User: How does this 85-residue minibinder sit on its target, the CheW-like domain of chemotaxis protein CheA from Listeria innocua serovar 6a?

Target: IIQSMLVATSERRYAVPLANVAEAITINPADIQHVHGKDLINYRETIIEVLDLGECFHETPLTDTDELLLLVVKNAKRTFGLIIKDIIGQREIVLKTLGGFFSESQIAFSGATILGDGRVVLILNLETF

Starting design: SVIKKQKEMMSKILNNADDFRKEAKQEIKELEEETDPEDAAFRAMRIRMYNKMLKGVDKYGEKYKNMSEAEKDKLKEKLLKAFFQ

Computed backbone of the complex, before any changes:
């Protein structure tokens, strides 16, 4: 059982372990700088990478807005930002491992959970980012 | 990056297609033997993930090692896109 933040992308929902979440902020897309194939933004006097979360899983990126919602997250190595469409809410979830091949994979998930409406939502493993 | 790691996974699967097929079929068998109704949706999702990957392996597994690096890269993007849909 873990505390998580349920977020939406353009096409799906994901669960982000709350322990990895620093804050959610609104940013101006014009403040994003593209350097050496990375998108960067100035955050609290530091430079962090930003990634469109849906694009990491082959969704259409969120490029048609005047403002972007950025979930600032951290792992053992760095702080970075995830561009998301919306925050659905905070949920206490039961993590179920994907099992077999996918539990040993470094493809960005630690497992999944079943929401109250029966939908299955993948839980991000931010250490792989 | 996350996408780079996803492509590395896809390369491993395609380069070891017979081993992956054997493992995936065993995992599906074990999931189909589980009967807890509270996990039915979760089991179905896991089976679907394995079946999607098996389709790619069946279609491209023998051809993959003879593809150029550019062809391999495009195939991996195509298969990953299908896998996550």
């Amino acid at each position: 059982i873990i505390q998580s933040m349920l977020v939406a992308t353009s096409e799906r929902r994901y669960a982000v372990p709350l322990a990895n979440v620093a804050e959610a902020i609104t940013i101006n897309p014009a403040d994003i700088q593209h350097v050496h194939g990375k998108d960067l933004i100035n955050y609290r006097e530091t430079i962090i990478e930003v990634l469109d979360l849906g694009e990491c899983f082959h969704e259409t990126p969120l490029t048609d807005t005047d403002e972007l919602l950025l979930l600032v997250v951290k792992n053992a190595k760095r702080t970075f930002g995830l561009i998301i469409k919306d925050i659905i809410g905070q949920r206490e979830i039961v993590l179920k491992t994907l099992g077999g091949f996918f539990s040993e994979s470094q493809i960005a998930f630690s497992g999944a959970t079943i929401l109250g409406d029966g939908r299955v939502v993948l839980i991000l493993n931010l250490e792989t980012f | 990056s996350v996408i780079k790691k996803q492509k590395e996974m896809m390369s491993k699967i395609l380069n070891n297609a017979d081993d992956f097929r054997k493992e995936a079929k065993q995992e599906i068998k074990e999931l189909e033997e589980e009967t807890d109704p509270e996990d039915a949706a979760f089991r179905a999702m896991r089976i679907r993930m394995y079946n999607k990957m098996l389709k790619g392996v069946d279609k491209y597994g023998e051809k993959y090692k003879n593809m150029s690096e550019a062809e391999k890269d495009k195939l991996k993007e195509k298969l990953l896109k299908a896998f996550f849909q």

Reply: All structures and outcomes here are computed, with no experimental check. The binder's first three helices surround target Phe101. Helix 3 also covers target Leu98, Phe102 and Ile114, while helices 1 and 4 meet the target from Cys56 to His58. Binder Asp39, in a loop, forms a salt bridge with target Lys96.

User: Binder Gln6, in helix 1, hydrogen-bonds to target His58 and the Cys56 backbone. Which way does binding move with phenylalanine in its place?

Reply: Downward: predicted binding deteriorates. The ring touches target Phe57, Ala108 and Phe109, but that apparently cannot repay the lost hydrogen bonds. The start remains the working design.

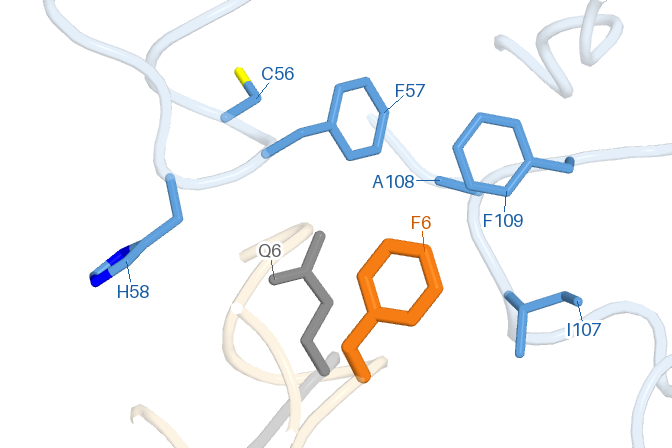
Phenylalanine (orange) in place of binder Gln6 (gray), with target residues including Cys56, Phe57 and His58 in blue. These views use one predicted model apiece and draw its polar contacts as dashes; the discussion ignores those that don't recur across predictions.

User: Binder Phe84, in helix 4, rests against target Phe57, His58 and Phe109, and its backbone bonds to Arg12. What affinity change is expected with leucine instead?

Reply: None to speak of, so Phe84 stays. Leucine keeps those contacts except His58, suggesting that a smaller hydrophobic side chain can serve here.

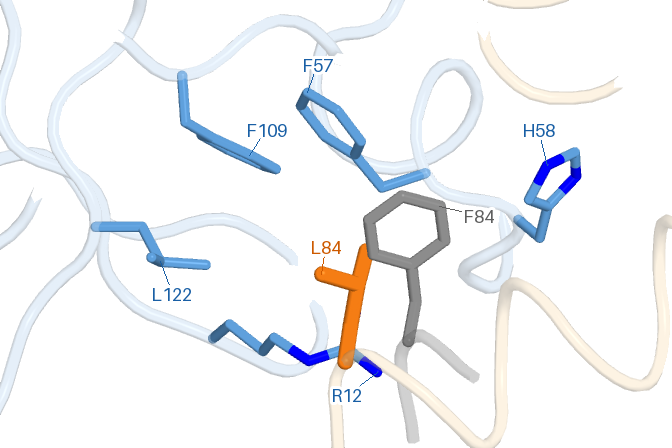
Leucine in place of binder Phe84, with target Arg12, Phe57, His58 and Phe109.

User: Binder Phe42, in helix 3, touches target Lys96, Leu98, Ala112 and Ile114. Is a variant with leucine there worth synthesizing for tighter binding?

Reply: Likely yes: predicted binding improves, and Leu42 enters the working design. It keeps only target Lys96 and Ile114, while binder Met45 gains target Leu122. The helix may settle differently, but the contacts don't clearly explain the gain.

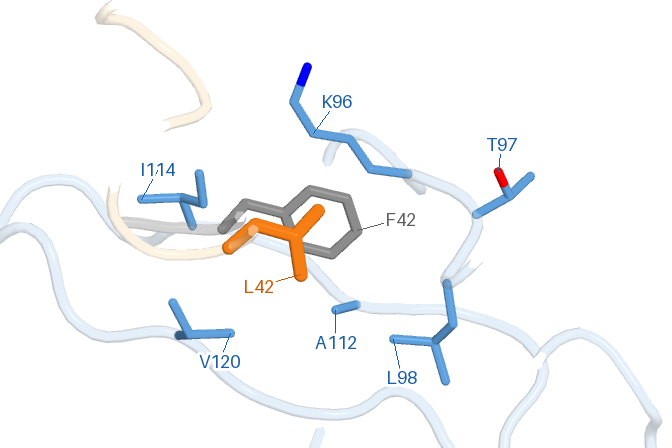
Leucine in place of binder Phe42, with target Lys96, Leu98, Ala112 and Ile114.

User: Binder Arg46, in helix 3, lies against target Leu98 and hydrogen-bonds to its backbone. True or false: leucine in its place would boost affinity.

Reply: True, predicted affinity rises slightly, and the edit is kept. Leucine gives up the hydrogen bond but touches both target Leu98 and Phe102, so wider nonpolar contact may account for the gain.

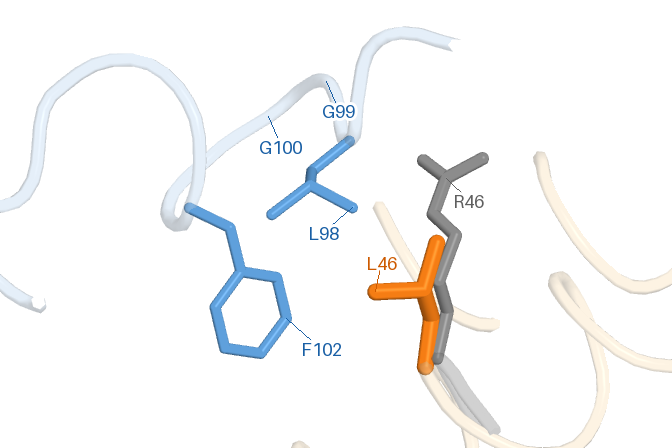
Leucine in place of binder Arg46, with target Leu98 and Phe102.

User: Is lysine in place of that Leu46, beside target Leu98 and Phe102, likely to hurt the interaction?

Reply: No, it is predicted to stay about the same, so Leu46 remains. Lysine touches both residues and restores the backbone hydrogen bond. Its long carbon chain probably stands in for leucine, with the bond adding little.

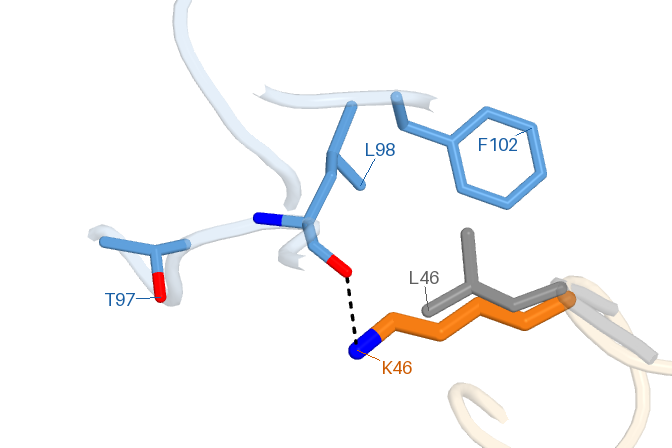
Lysine in place of binder Leu46, with target Thr97, Leu98 and Phe102.

User: Binder Glu27, in helix 2, only grazes target Gly100. In which direction does glutamine there shift binding?

Reply: In neither, by the prediction, and Glu27 stays. Glutamine sits more fully against target Gly100, but this contact seems too peripheral to matter.

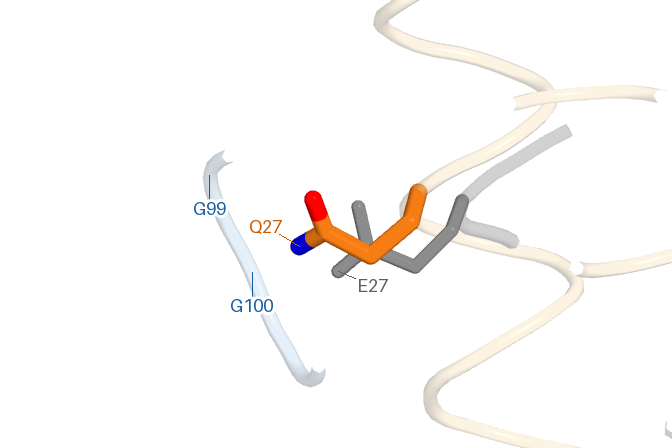
Glutamine in place of binder Glu27, with target Gly99 and Gly100.

User: Binder Val2, in helix 1, nestles against target Ala108 and Phe129. What is the expected affinity change with phenylalanine in its place?

Reply: A predicted decrease, so Val2 stays. The ring adds target Cys56 and Phe57, but binder Met9 loses target Ile107, binder Leu46 loses target Leu98, and binder Lys5 nears the similarly charged target Lys77. The extra bulk may nudge the binder out of position.

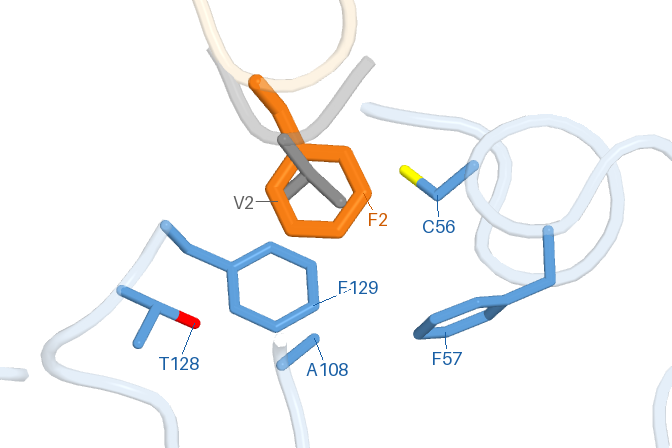
Phenylalanine in place of binder Val2, with target Cys56, Phe57, Ala108 and Phe129.

User: For tighter binding, is it worth making asparagine in place of binder Gln6, which bonds to target Cys56 and His58?

Reply: No, it is predicted to bind worse, and Gln6 is retained. Asparagine keeps the bond to the target's Cys56 backbone but loses His58. Being one carbon shorter, it probably cannot span both partners.

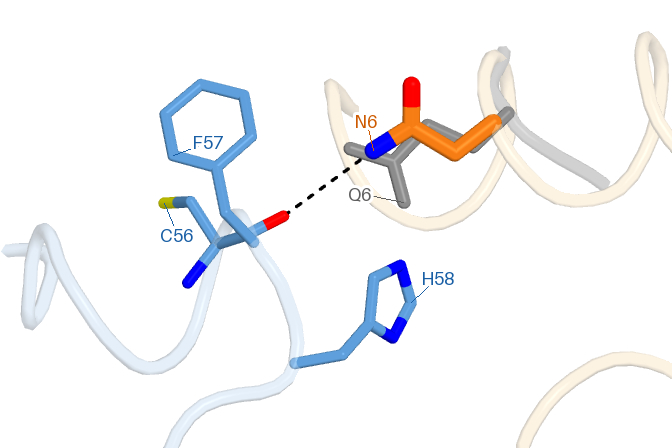
Asparagine in place of binder Gln6, with target Cys56, Phe57 and His58.

User: In the working design, binder Leu42 now touches target Lys96 and Ala112. True or false: putting phenylalanine back would raise affinity.

Reply: False; predicted affinity stays level, and Leu42 remains. The ring regains target Leu98 and Ile114, while binder Leu46 loses target Phe102, perhaps an even trade. Leucine's earlier advantage came alongside binder Arg46, so it may depend on that neighbour.

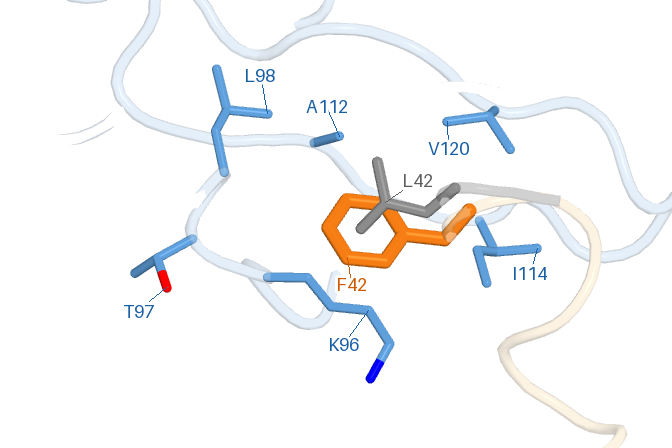
Phenylalanine in place of binder Leu42, with target Lys96, Leu98, Ala112 and Ile114.

User: Binder Glu23, in helix 2, now only brushes target Phe101. Is arginine in its place likely to harm the interaction?

Reply: No, it is predicted to help, and Arg23 joins the working design. It lies against target Phe101 and forms a salt bridge with Glu104, while binder Met53 gains target Phe102. Swapping a negative charge for a positive one near that glutamate probably explains the benefit.

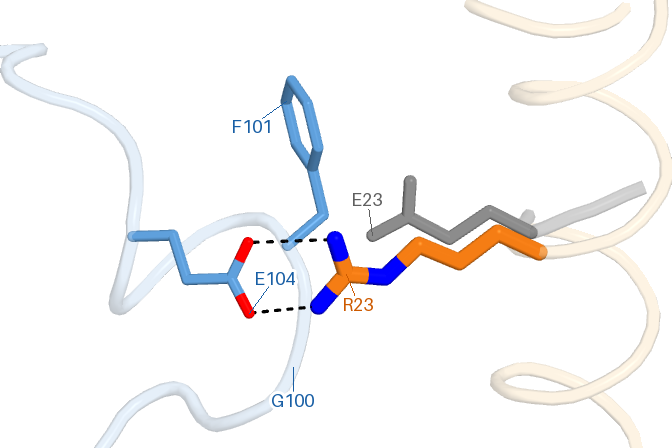
Arginine in place of binder Glu23, with target Gly100, Phe101 and Glu104.

User: Which way does binding go with tyrosine in place of that Arg23, the partner of target Phe101 and Glu104?

Reply: Sharply downward in the prediction, so Arg23 stays. Tyrosine touches target Phe101 and bonds to its backbone, but the salt bridge disappears, and binder Leu46 loses target Leu98. The lost charge probably contributes, and the rigid ring may also disturb the surrounding fit.

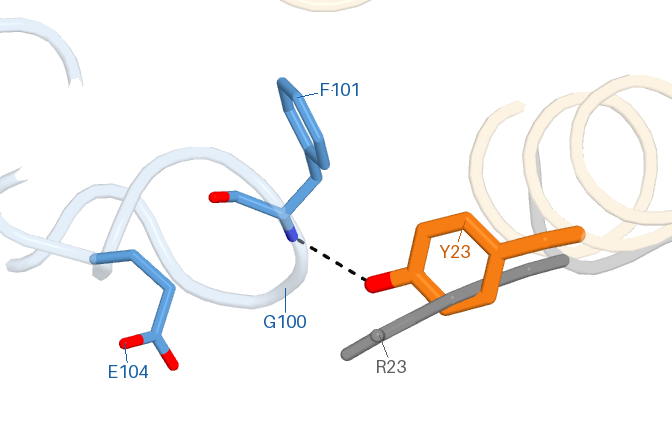
Tyrosine in place of binder Arg23, with target Gly100, Phe101 and Glu104.

User: What affinity change is expected from proline in place of binder Gln6, with its hydrogen bonds to target Cys56 and His58?

Reply: A large predicted decrease, and the edit is dropped. Proline makes no lasting target contact. Binder Val2 also loses target Ala108, and binder Lys5 loses target Gln106 and Thr128. Lacking a backbone amide hydrogen, proline probably distorts helix 1 as well as removing glutamine's bonds.

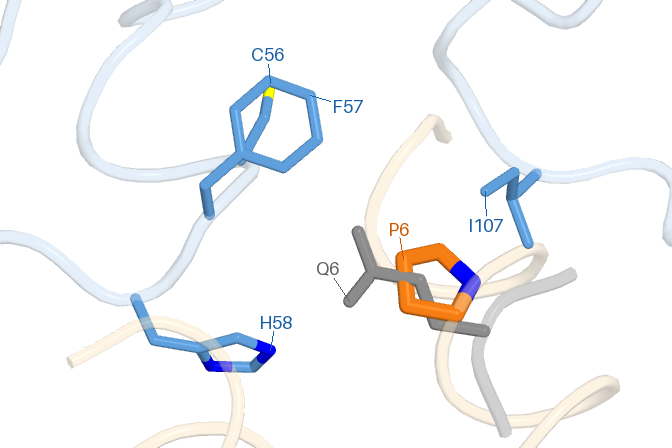
Proline in place of binder Gln6, with target Cys56, Phe57, His58 and Ile107.

User: Binder Met9, in helix 1, contacts target Phe101, Ser105 and Ile107. Is a variant with aspartate there worth synthesizing for tighter binding?

Reply: Probably not; predicted binding looks unchanged, so Met9 stays. Aspartate touches target Ser105 and hydrogen-bonds to the side chain and backbone of Gln106. These polar contacts may offset the lost hydrophobic ones.

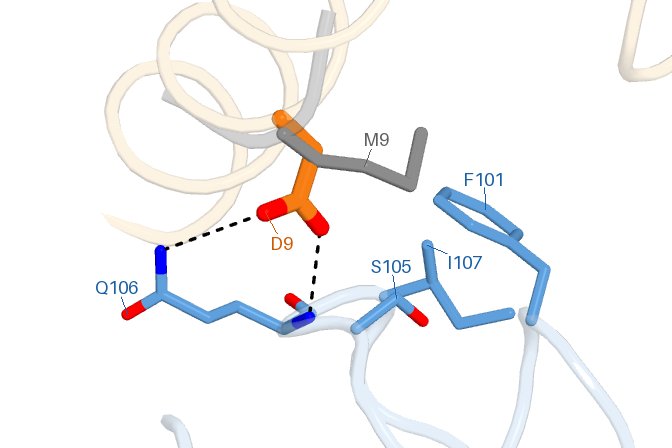
Aspartate in place of binder Met9, with target Phe101, Ser105, Gln106 and Ile107.

User: Binder Phe84 still meets target Phe57, His58 and Phe109. True or false: glutamine in its place would boost affinity.

Reply: False; predicted affinity goes down, and Phe84 is kept. Glutamine holds the backbone bond to target Arg12 and contact with Phe57, but loses His58 and Phe109. Since leucine also lost His58 without cost, hydrophobic contact with Phe109 seems the important part.

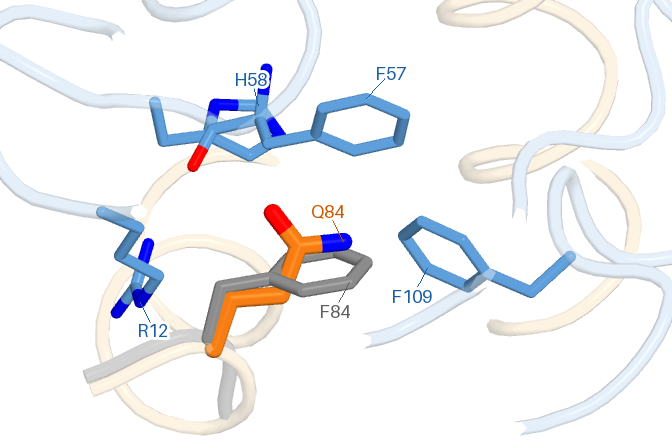
Glutamine in place of binder Phe84, with target Arg12, Phe57, His58 and Phe109.

User: Which design comes out best overall?

Reply: The one with leucine in place of Phe42, leucine in place of Arg46 and arginine in place of Glu23. It is predicted to bind far better than the start, with a confidently modelled interface.

Final design: SVIKKQKEMMSKILNNADDFRKRAKQEIKELEEETDPEDAALRAMLIRMYNKMLKGVDKYGEKYKNMSEAEKDKLKEKLLKAFFQ

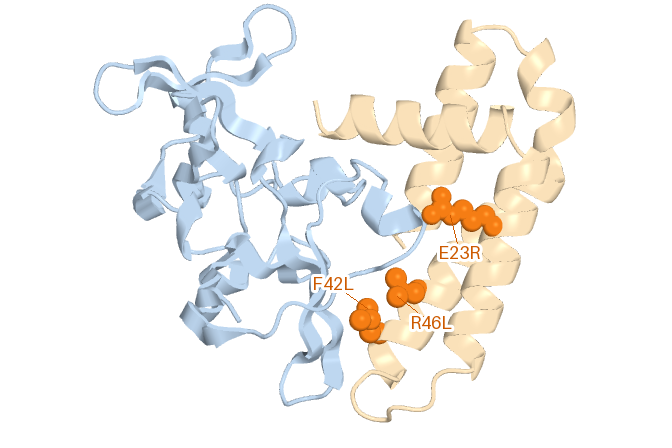
The final complex, with the target pale blue, the binder pale orange, and binder Arg23, Leu42 and Leu46 as orange spheres.

User: What does this target want from a binder?

Reply: The predictions favor hydrophobic cover over target Leu98, Phe101 and Phe102, with well-matched polar contacts around it. Binder Ile13, Phe20, Met49, Tyr50 and Phe83 supply much of that cover, though no variant tests them.

They favor glutamine at binder position 6, reaching both target Cys56 and His58, and arginine at 23, pairing with target Glu104. Binder position 84 suits phenylalanine or leucine against target Phe57 and Phe109. At binder position 46, leucine or lysine can span target Leu98 and Phe102, while leucine at 42 matches or beats phenylalanine depending on context. Binder position 9 tolerates aspartate, and 27 tolerates glutamine.

They disfavor phenylalanine at binder position 2, phenylalanine or asparagine at 6, glutamine at 84, and above all proline at 6 or tyrosine at 23. Adding contacts at one position is no guarantee of better predicted binding, especially when others are lost.